Antibody design against a DUF2795 domain

The target is a DUF2795 domain-containing protein from the Terrabacteria group, possibly a single domain of it. Its sequence is: MDRLNETAGSFKPGELRKFTEGVSWPIGKDDLAAIMKQNGAPDGLVAKVQEADIDQFQDQNELMSKTGI

The binder is an antibody Fv, with VH and VL each numbered sequentially. It starts as: VH: EVQLVESGGGLVQPGGSLRLSCAASGFTLSDGTIHWVRQAPGKGLEWVARIHLITGNKRYADSVKGRFTISADTSKNTAYLQMNSLRAEDTAVYYCARSGRIGGRYVGAMEYWGQGTLVTVSS VL: DIQMTQSPSSLSASVGDRVTITCRASQDLSTSSSNRLAWYQQKPGKAPKLLIYWASNLQSGVPSRFSGSGSGTDFTLTISSLQPEDFATYYCQQLGISPRTFGQGTKVEIK

This is the structural model for those sequences.
Amino acid sequence: MDRLNETAGSFKPGELRKFTEGVSWPIGKDDLAAIMKQNGAPDGLVAKVQEADIDQFQDQNELMSKTGI
Amino acid sequence: EVQLVESGGGLVQPGGSLRLSCAASGFTLSDGTIHWVRQAPGKGLEWVARIHLITGNKRYADSVKGRFTISADTSKNTAYLQMNSLRAEDTAVYYCARSGRIGGRYVGAMEYWGQGTLVTVSS
Amino acid sequence: DIQMTQSPSSLSASVGDRVTITCRASQDLSTSSSNRLAWYQQKPGKAPKLLIYWASNLQSGVPSRFSGSGSGTDFTLTISSLQPEDFATYYCQQLGISPRTFGQGTKVEIK
Repeated sequence: MDRLNETAGSFKPGELRKFTEGVSWPIGKDDLAAIMKQNGAPDGLVAKVQEADIDQFQDQNELMSKTGI
Repeated sequence: EVQLVESGGGLVQPGGSLRLSCAASGFTLSDGTIHWVRQAPGKGLEWVARIHLITGNKRYADSVKGRFTISADTSKNTAYLQMNSLRAEDTAVYYCARSGRIGGRYVGAMEYWGQGTLVTVSS
Repeated sequence: DIQMTQSPSSLSASVGDRVTITCRASQDLSTSSSNRLAWYQQKPGKAPKLLIYWASNLQSGVPSRFSGSGSGTDFTLTISSLQPEDFATYYCQQLGISPRTFGQGTKVEIK
């Protein structure tokens, strides 16, 4: 079964760190989305980042807080 | 020299349409974000819209949502603002501006601005 | 949306004076190390020019008499010794969310 089918939008911090590898914080939301897509993040996760009501993220904790992942 | 030059402003009747252009020179529109910011006569600055040049992600002020469309054509080094269903309150000088990195860091502030193009919506 | 309120709306000052302009945000703009705020200068008939980003970082080419301070919701632009070329309107802008709202502006007139 696909891991995403079990819990929508739920990712462990270690998995998120992989998708954000190479990010220099702070980073603009759309720049982050581009890097995460390049690092193999699922389209649903990238969409949550793009939909967040914030224009930039200061670190990974803020990314998790503002996107609910 | 880095420049942004707006064009396409003019006089239009309410309900009409205009397309503004923002041509870049001295650099390539390949990353960062292009914004449109307007200023009504004698008034302050109002943010209107933005487009991210890599992802194509767009955002609009509520006052223009559904009527204005921001776009970019990187092959022409130009961004656009299509303005439909224009109203008297859309009368303003329209600036384009670019935000992105300063010194290799994301900053988000609008470092480069064009000189503006006047849009007058009058019956 | 985040509302940005500047004070005063206008002021008159002499060359050499210290000028202080304030900006208040309706929401906290702080990060762990900085604040999501910029200041711009606009001279009559011209486009805005970036002065300060992240509340206190001076943009390259901006004279050192300009400085920014403050945190959270309250911010200040200071001109330590006003010069004739500083006649302009000054705007703060929050950088955290869209719409990227501006303050209403502060017009500085030279006596």

The target site spans P26 to D31, A34, Q50, D53 to D59, and E62. It mixes helix with loop and is rich in acidic side chains. Initially, VH CDR-H2 faces target D30 and D31, VL CDR-L3 meets target D55 and Q56, and VL CDR-L1 reaches target Q56, Q58 and E62.

All structures and binding outcomes here come from computation, not measurement. Each round mutates the working design, the best so far, and is compared with it.

Round 1, VL R36Y+I97L, is predicted to bind much worse. VL R36 lies against target Q56 and forms a salt bridge with E62, which neutral tyrosine cannot do, while VL I97 only grazes the target. The lost charge is a likely cause, but the variant has no reliable pose to confirm it.

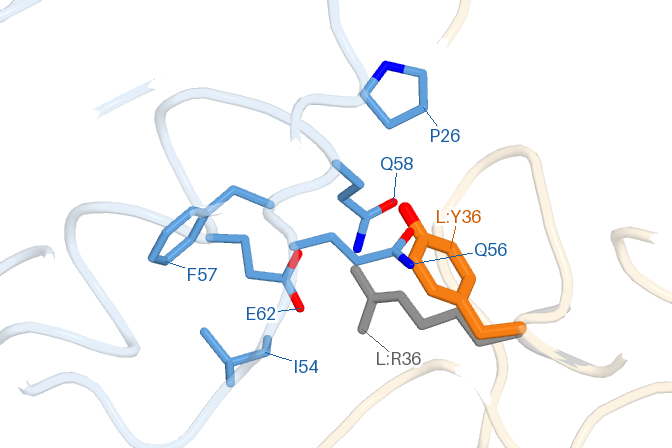
VL R36Y overlaid on the earlier pose near target Q56 and E62, with the old side chain gray, the new one orange and target residues blue. Throughout, dashed lines are the polar contacts of just the one model drawn; the text goes by what most predictions agree on, which may be fewer bonds.

In round 2, VH D31F+VL S32R leaves predicted affinity essentially unchanged. VH position 31, in CDR-H1, makes no lasting contact either way. VL R32 keeps serine's backbone hydrogen bond to target Q58 and trades the side-chain bond for a salt bridge with D59, perhaps an even exchange. The starting design stays.

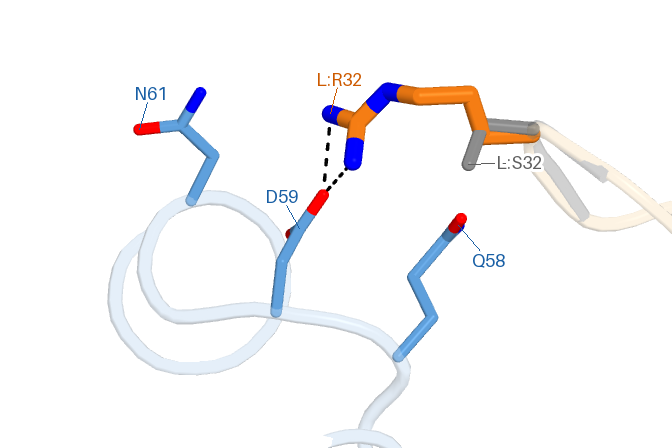
VL S32R beside target Q58 and D59.

Round 3 tries VH D31F+VL G96L, and predicted affinity decreases sharply. VL G96 shares a backbone-to-backbone hydrogen bond with target D55, and leucine may crowd that close approach or distort the loop. No dependable pose emerges, but round 2 makes VH D31F the less likely cause.

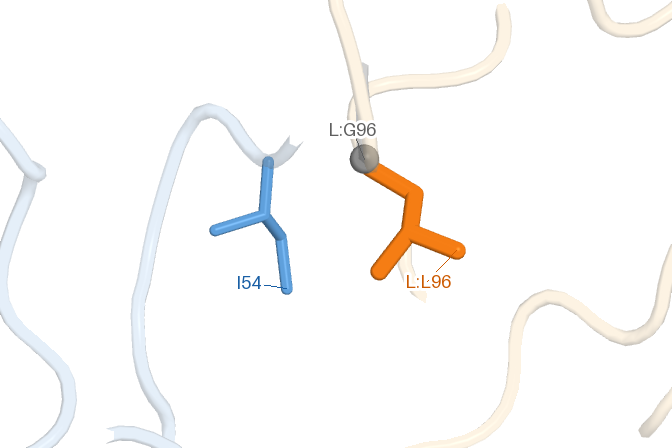
VL G96L overlaid on the earlier pose near target I54.

Round 4, VH D31F+R101Y, gives a better predicted binder. In CDR-H3, VH R101 has no stable contact, whereas tyrosine rests against target D31 and hydrogen-bonds to it. VH F31 still makes no lasting contact, so the ring and hydroxyl are the plausible explanation, though untested alone. Both mutations enter the working design.

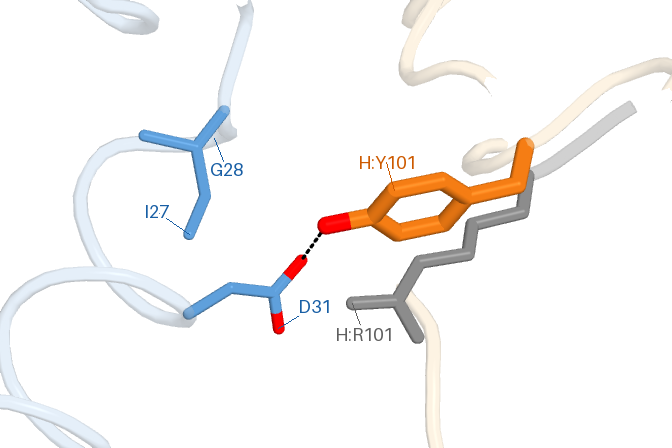
VH R101Y with target I27, G28 and D31.

VL S32Y+I97H, in round 5, is predicted to be severely damaging. It removes the serine bonded to target Q58 and puts histidine near D53 to D55. Either ring might fit poorly, but without a trustworthy pose the cause stays open.

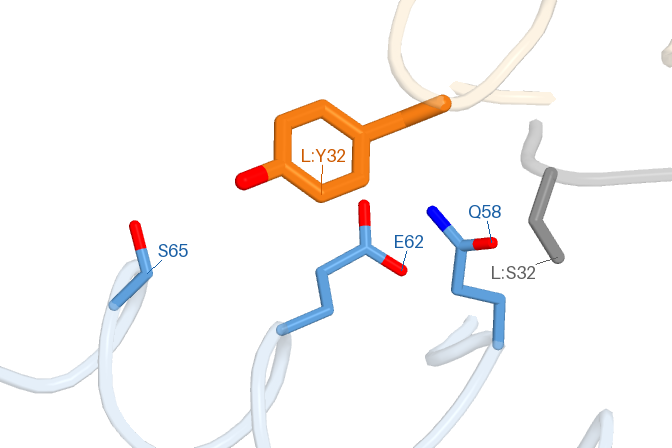
VL S32Y overlaid on the earlier pose near target Q58 and E62.

Round 6 combines VH N57D+VL R36Y and is predicted to bind far worse, with no convincing pose. VH N57 hydrogen-bonds to target D30, so aspartate would set acid against acid. The salt bridge from VL R36 to target E62 is also forfeited, and either could matter.

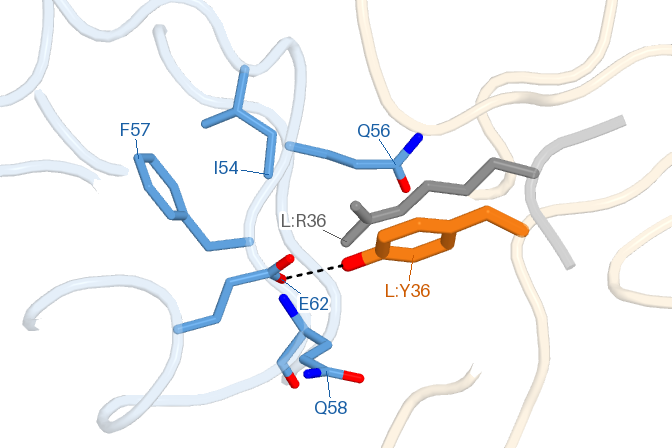
VL R36Y near target Q56 and E62.

With VL I97K+S98T in round 7, predicted affinity increases. Where isoleucine scarcely touches, VL K97 lies along target D53 and forms a salt bridge. VL T98 retains serine's hydroxyl and its bonds to target D55. CDR-L1 also rearranges: VL S32 switches from target Q58 to D59, while VL T31 and S33 bond to Q58. The new charge pair may explain the gain, and both mutations carry forward.

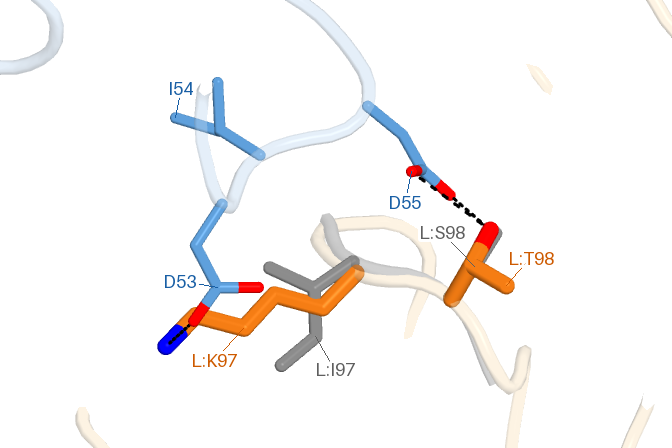
VL I97K+S98T with target D53, I54 and D55.

Round 8, VL S33D+R36K, yields a much poorer predicted binder that cannot be placed reliably. Aspartate replaces a serine bonded to target Q58, adding negative charge near an acidic surface. Lysine stays positive but is shorter than arginine and lacks its flat guanidinium group, so it may not serve both target Q56 and E62.

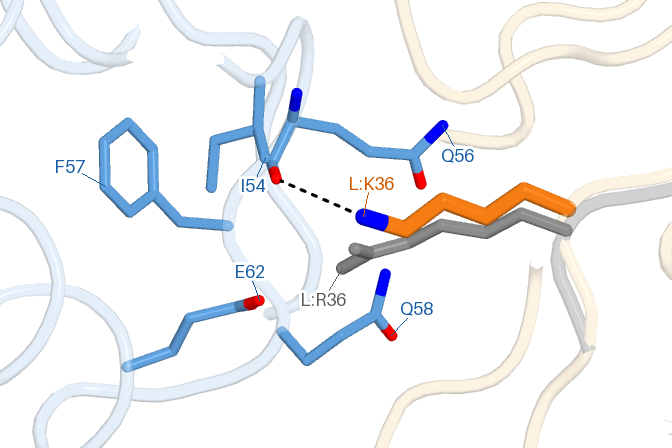
VL R36K near target Q56 and E62.

In round 9, VH N57K+VL S32R is predicted to be advantageous. VH K57 lies against target D30 as asparagine does, now with a complementary charge, though no salt bridge appears. VL R32 turns a hydrogen bond with target D59 into a salt bridge and bonds to Q58 through its backbone, while VL T31 and S33 lose their bonds there. VH T55 shifts from target D30 to A34, and VH R59 bonds to the backbone of target Q50. Added positive charge plausibly helps, and both mutations join the working design.

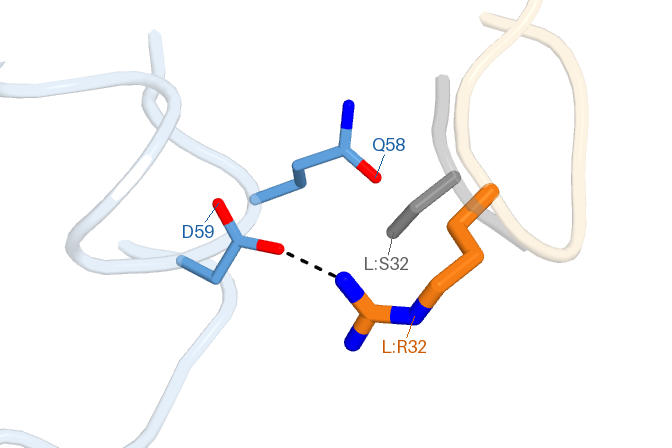
VL S32R with target Q58 and D59.

Predicted affinity decreases steeply in round 10 with VH Y101I+VL R36K. Isoleucine cannot reproduce tyrosine's hydrogen bond to target D31, and lysine again replaces the arginine at target E62. With the pose unresolved, their effects cannot be separated.

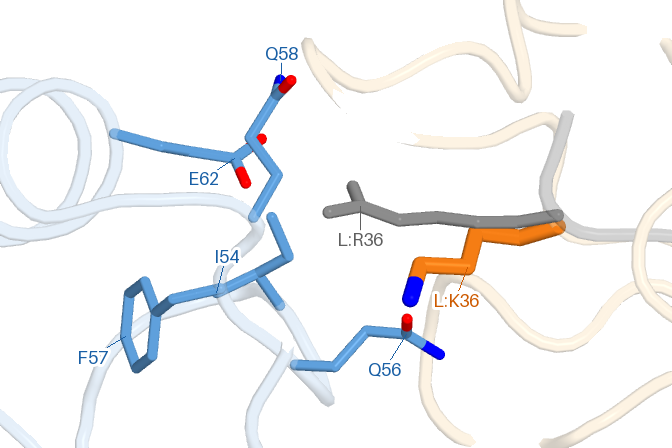
VL R36K overlaid on the earlier pose near target Q56 and E62.

Round 11, VH H52K+T55Y, is predicted to bind far worse and has no credible pose. VH H52 nestles against target D30 and D31, hydrogen-bonding to the latter, while VH T55 touches target A34. Flexible lysine may not replace the compact ring, and tyrosine may be too bulky.

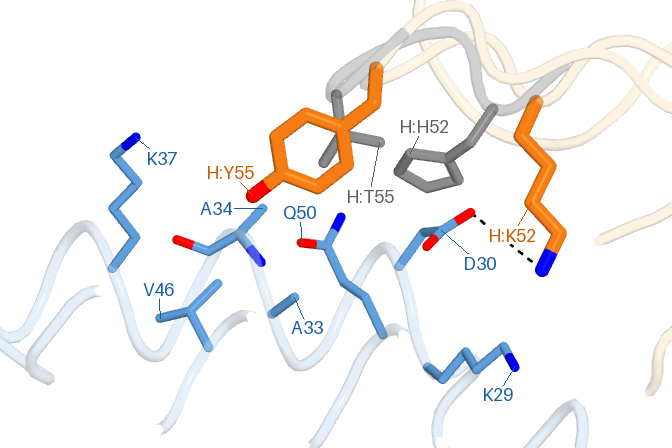
VH H52K+T55Y near target D30 and A34.

VH L29F+VL R32S, in round 12, is predicted to be tolerated, with no clear change. VH position 29 has no lasting contact before or after. Restoring VL S32 gives up the bonds to target Q58 and D59, but VL S33 picks up Q58. As in round 2, the D59 salt bridge looks optional. Neither mutation is kept.

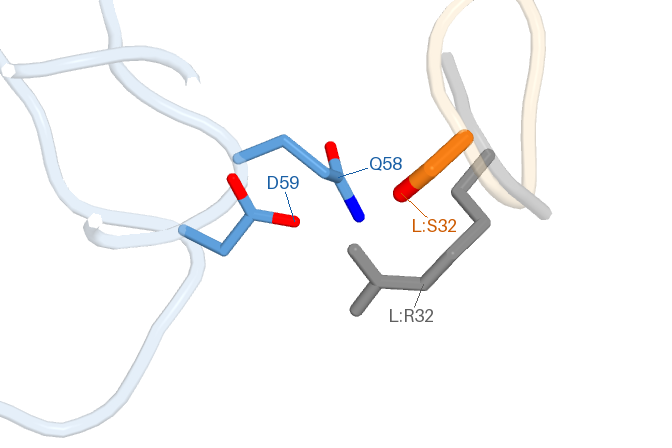
VL R32S beside target Q58 and D59.

Round 13 makes VH I54L+Y101A, a far poorer predicted binder. Alanine loses tyrosine's packing and hydrogen bond at target D31, while leucine loses only a glancing contact. VH T55 also leaves target A34, and VL R32 loses its bond to Q58. New packing by VL R36 and W54 apparently does not compensate, and the missing tyrosine is the likeliest cause.

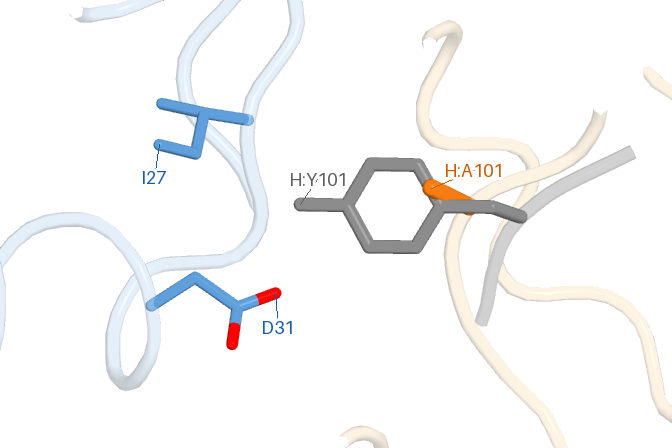
VH Y101A near target I27 and D31.

In round 14, VH H52N+VL R100K is predicted to be very damaging. Asparagine keeps the hydrogen bond to target D31, and lysine keeps the salt bridge to D55, yet each stops packing against that partner. VL T31 leaves target Q58, although VH T55 and Y106 gain contacts. This suggests that close fit matters alongside polar bonds.

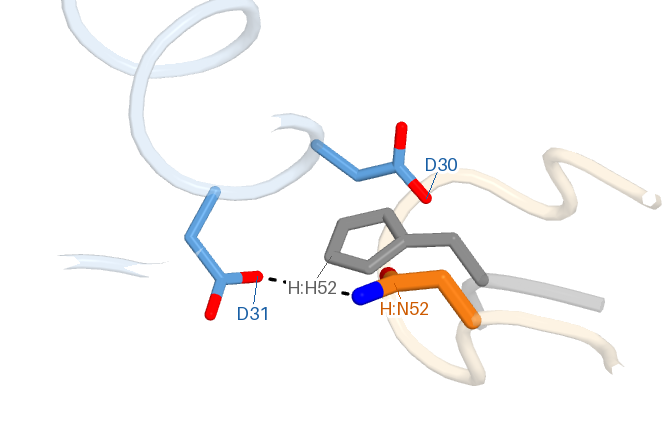
VH H52N with target D30 and D31.

Round 15, VL R36Q+W54M, greatly decreases predicted affinity and leaves the pose uncertain. Glutamine has no charge for target E62. In CDR-L2, methionine removes the broad ring that rests on target P26, a favorable type of contact for proline. Either loss could contribute.

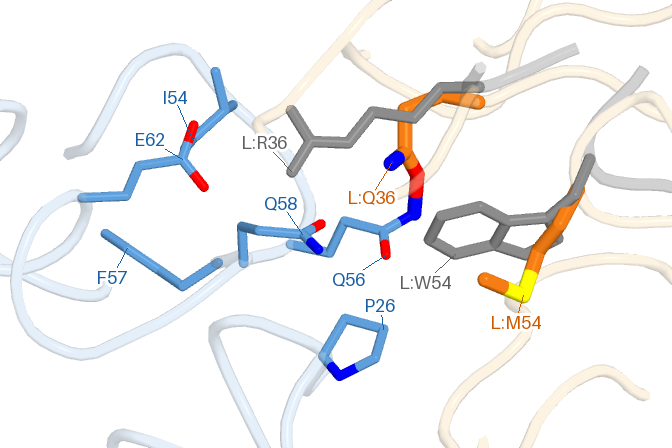
VL R36Q+W54M near target P26, Q56 and E62.

VH H52R+VL K97H, in round 16, is predicted to bind much worse, again without a dependable pose. Arginine may be too long for histidine's place at target D30 and D31. Histidine at VL 97 is mostly uncharged and would probably lose the salt bridge to target D53.

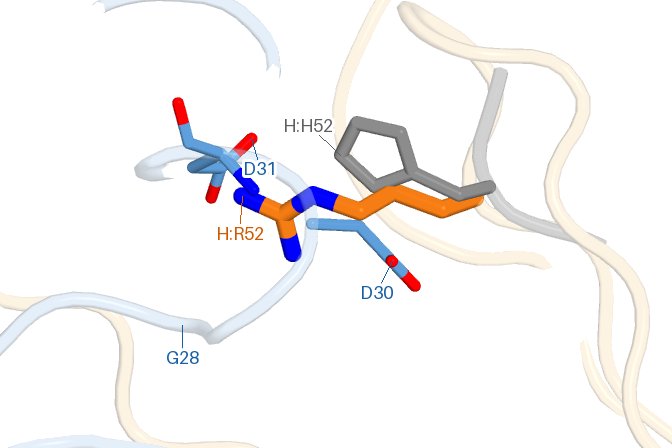
VH H52R overlaid on the earlier pose near target D30 and D31.

Round 17 brings VH T55R+Y101V, and predicted affinity decreases heavily. Arginine may crowd target A34, and valine offers neither ring nor hydroxyl to target D31. No reliable pose distinguishes these explanations.

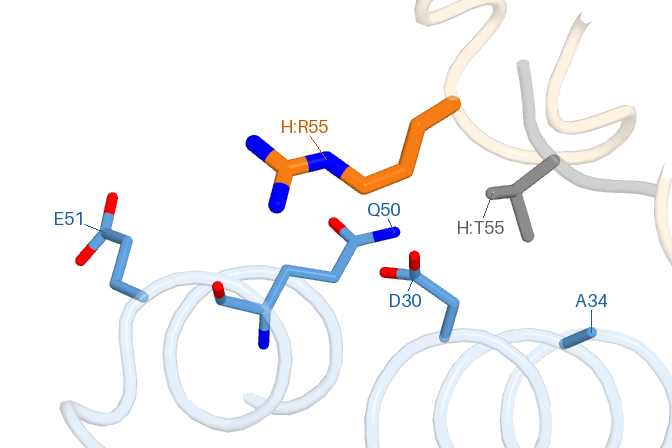
VH T55R near target D30 and A34.

The best design is therefore that of round 9, carrying VH D31F+N57K+R101Y and VL S32R+I97K+S98T. It has a confidently modelled interface and is predicted to bind far better than the start. Its sequence is: VH: EVQLVESGGGLVQPGGSLRLSCAASGFTLSFGTIHWVRQAPGKGLEWVARIHLITGKKRYADSVKGRFTISADTSKNTAYLQMNSLRAEDTAVYYCARSGYIGGRYVGAMEYWGQGTLVTVSS VL: DIQMTQSPSSLSASVGDRVTITCRASQDLSTRSSNRLAWYQQKPGKAPKLLIYWASNLQSGVPSRFSGSGSGTDFTLTISSLQPEDFATYYCQQLGKTPRTFGQGTKVEIK

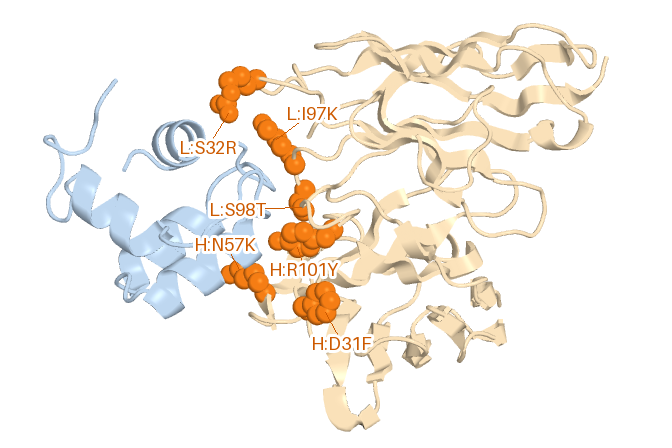
The final complex, with the target pale blue, the binder pale orange and side chains that differ from the start as orange spheres.

The predictions favor positive side chains fitted to this target's acids: VL R36 at E62, VL R100 at D55, VL K97 at D53, VH K57 near D30, and the never-varied VH R50 bridging D30 and D55. They favor hydrogen-bonding rings, VH H52 and Y101, at target D31, with VL W54 and VH Y106 covering target P26 to G28. Near target D55, they favor glycine at VL 96 and a small hydroxyl at VL 98. VL 32 accepts serine or arginine.

The predictions argue against aspartate at VH 57 or VL 33, bulk at VH 55 or VL 96, and aliphatic residues at VH 101. Every variant replacing VL R36 or VH H52 is predicted to bind far worse, even with a positive substitute. Since mutations always come in pairs, these preferences are inferences, but they suggest that charge helps only where the shape also fits.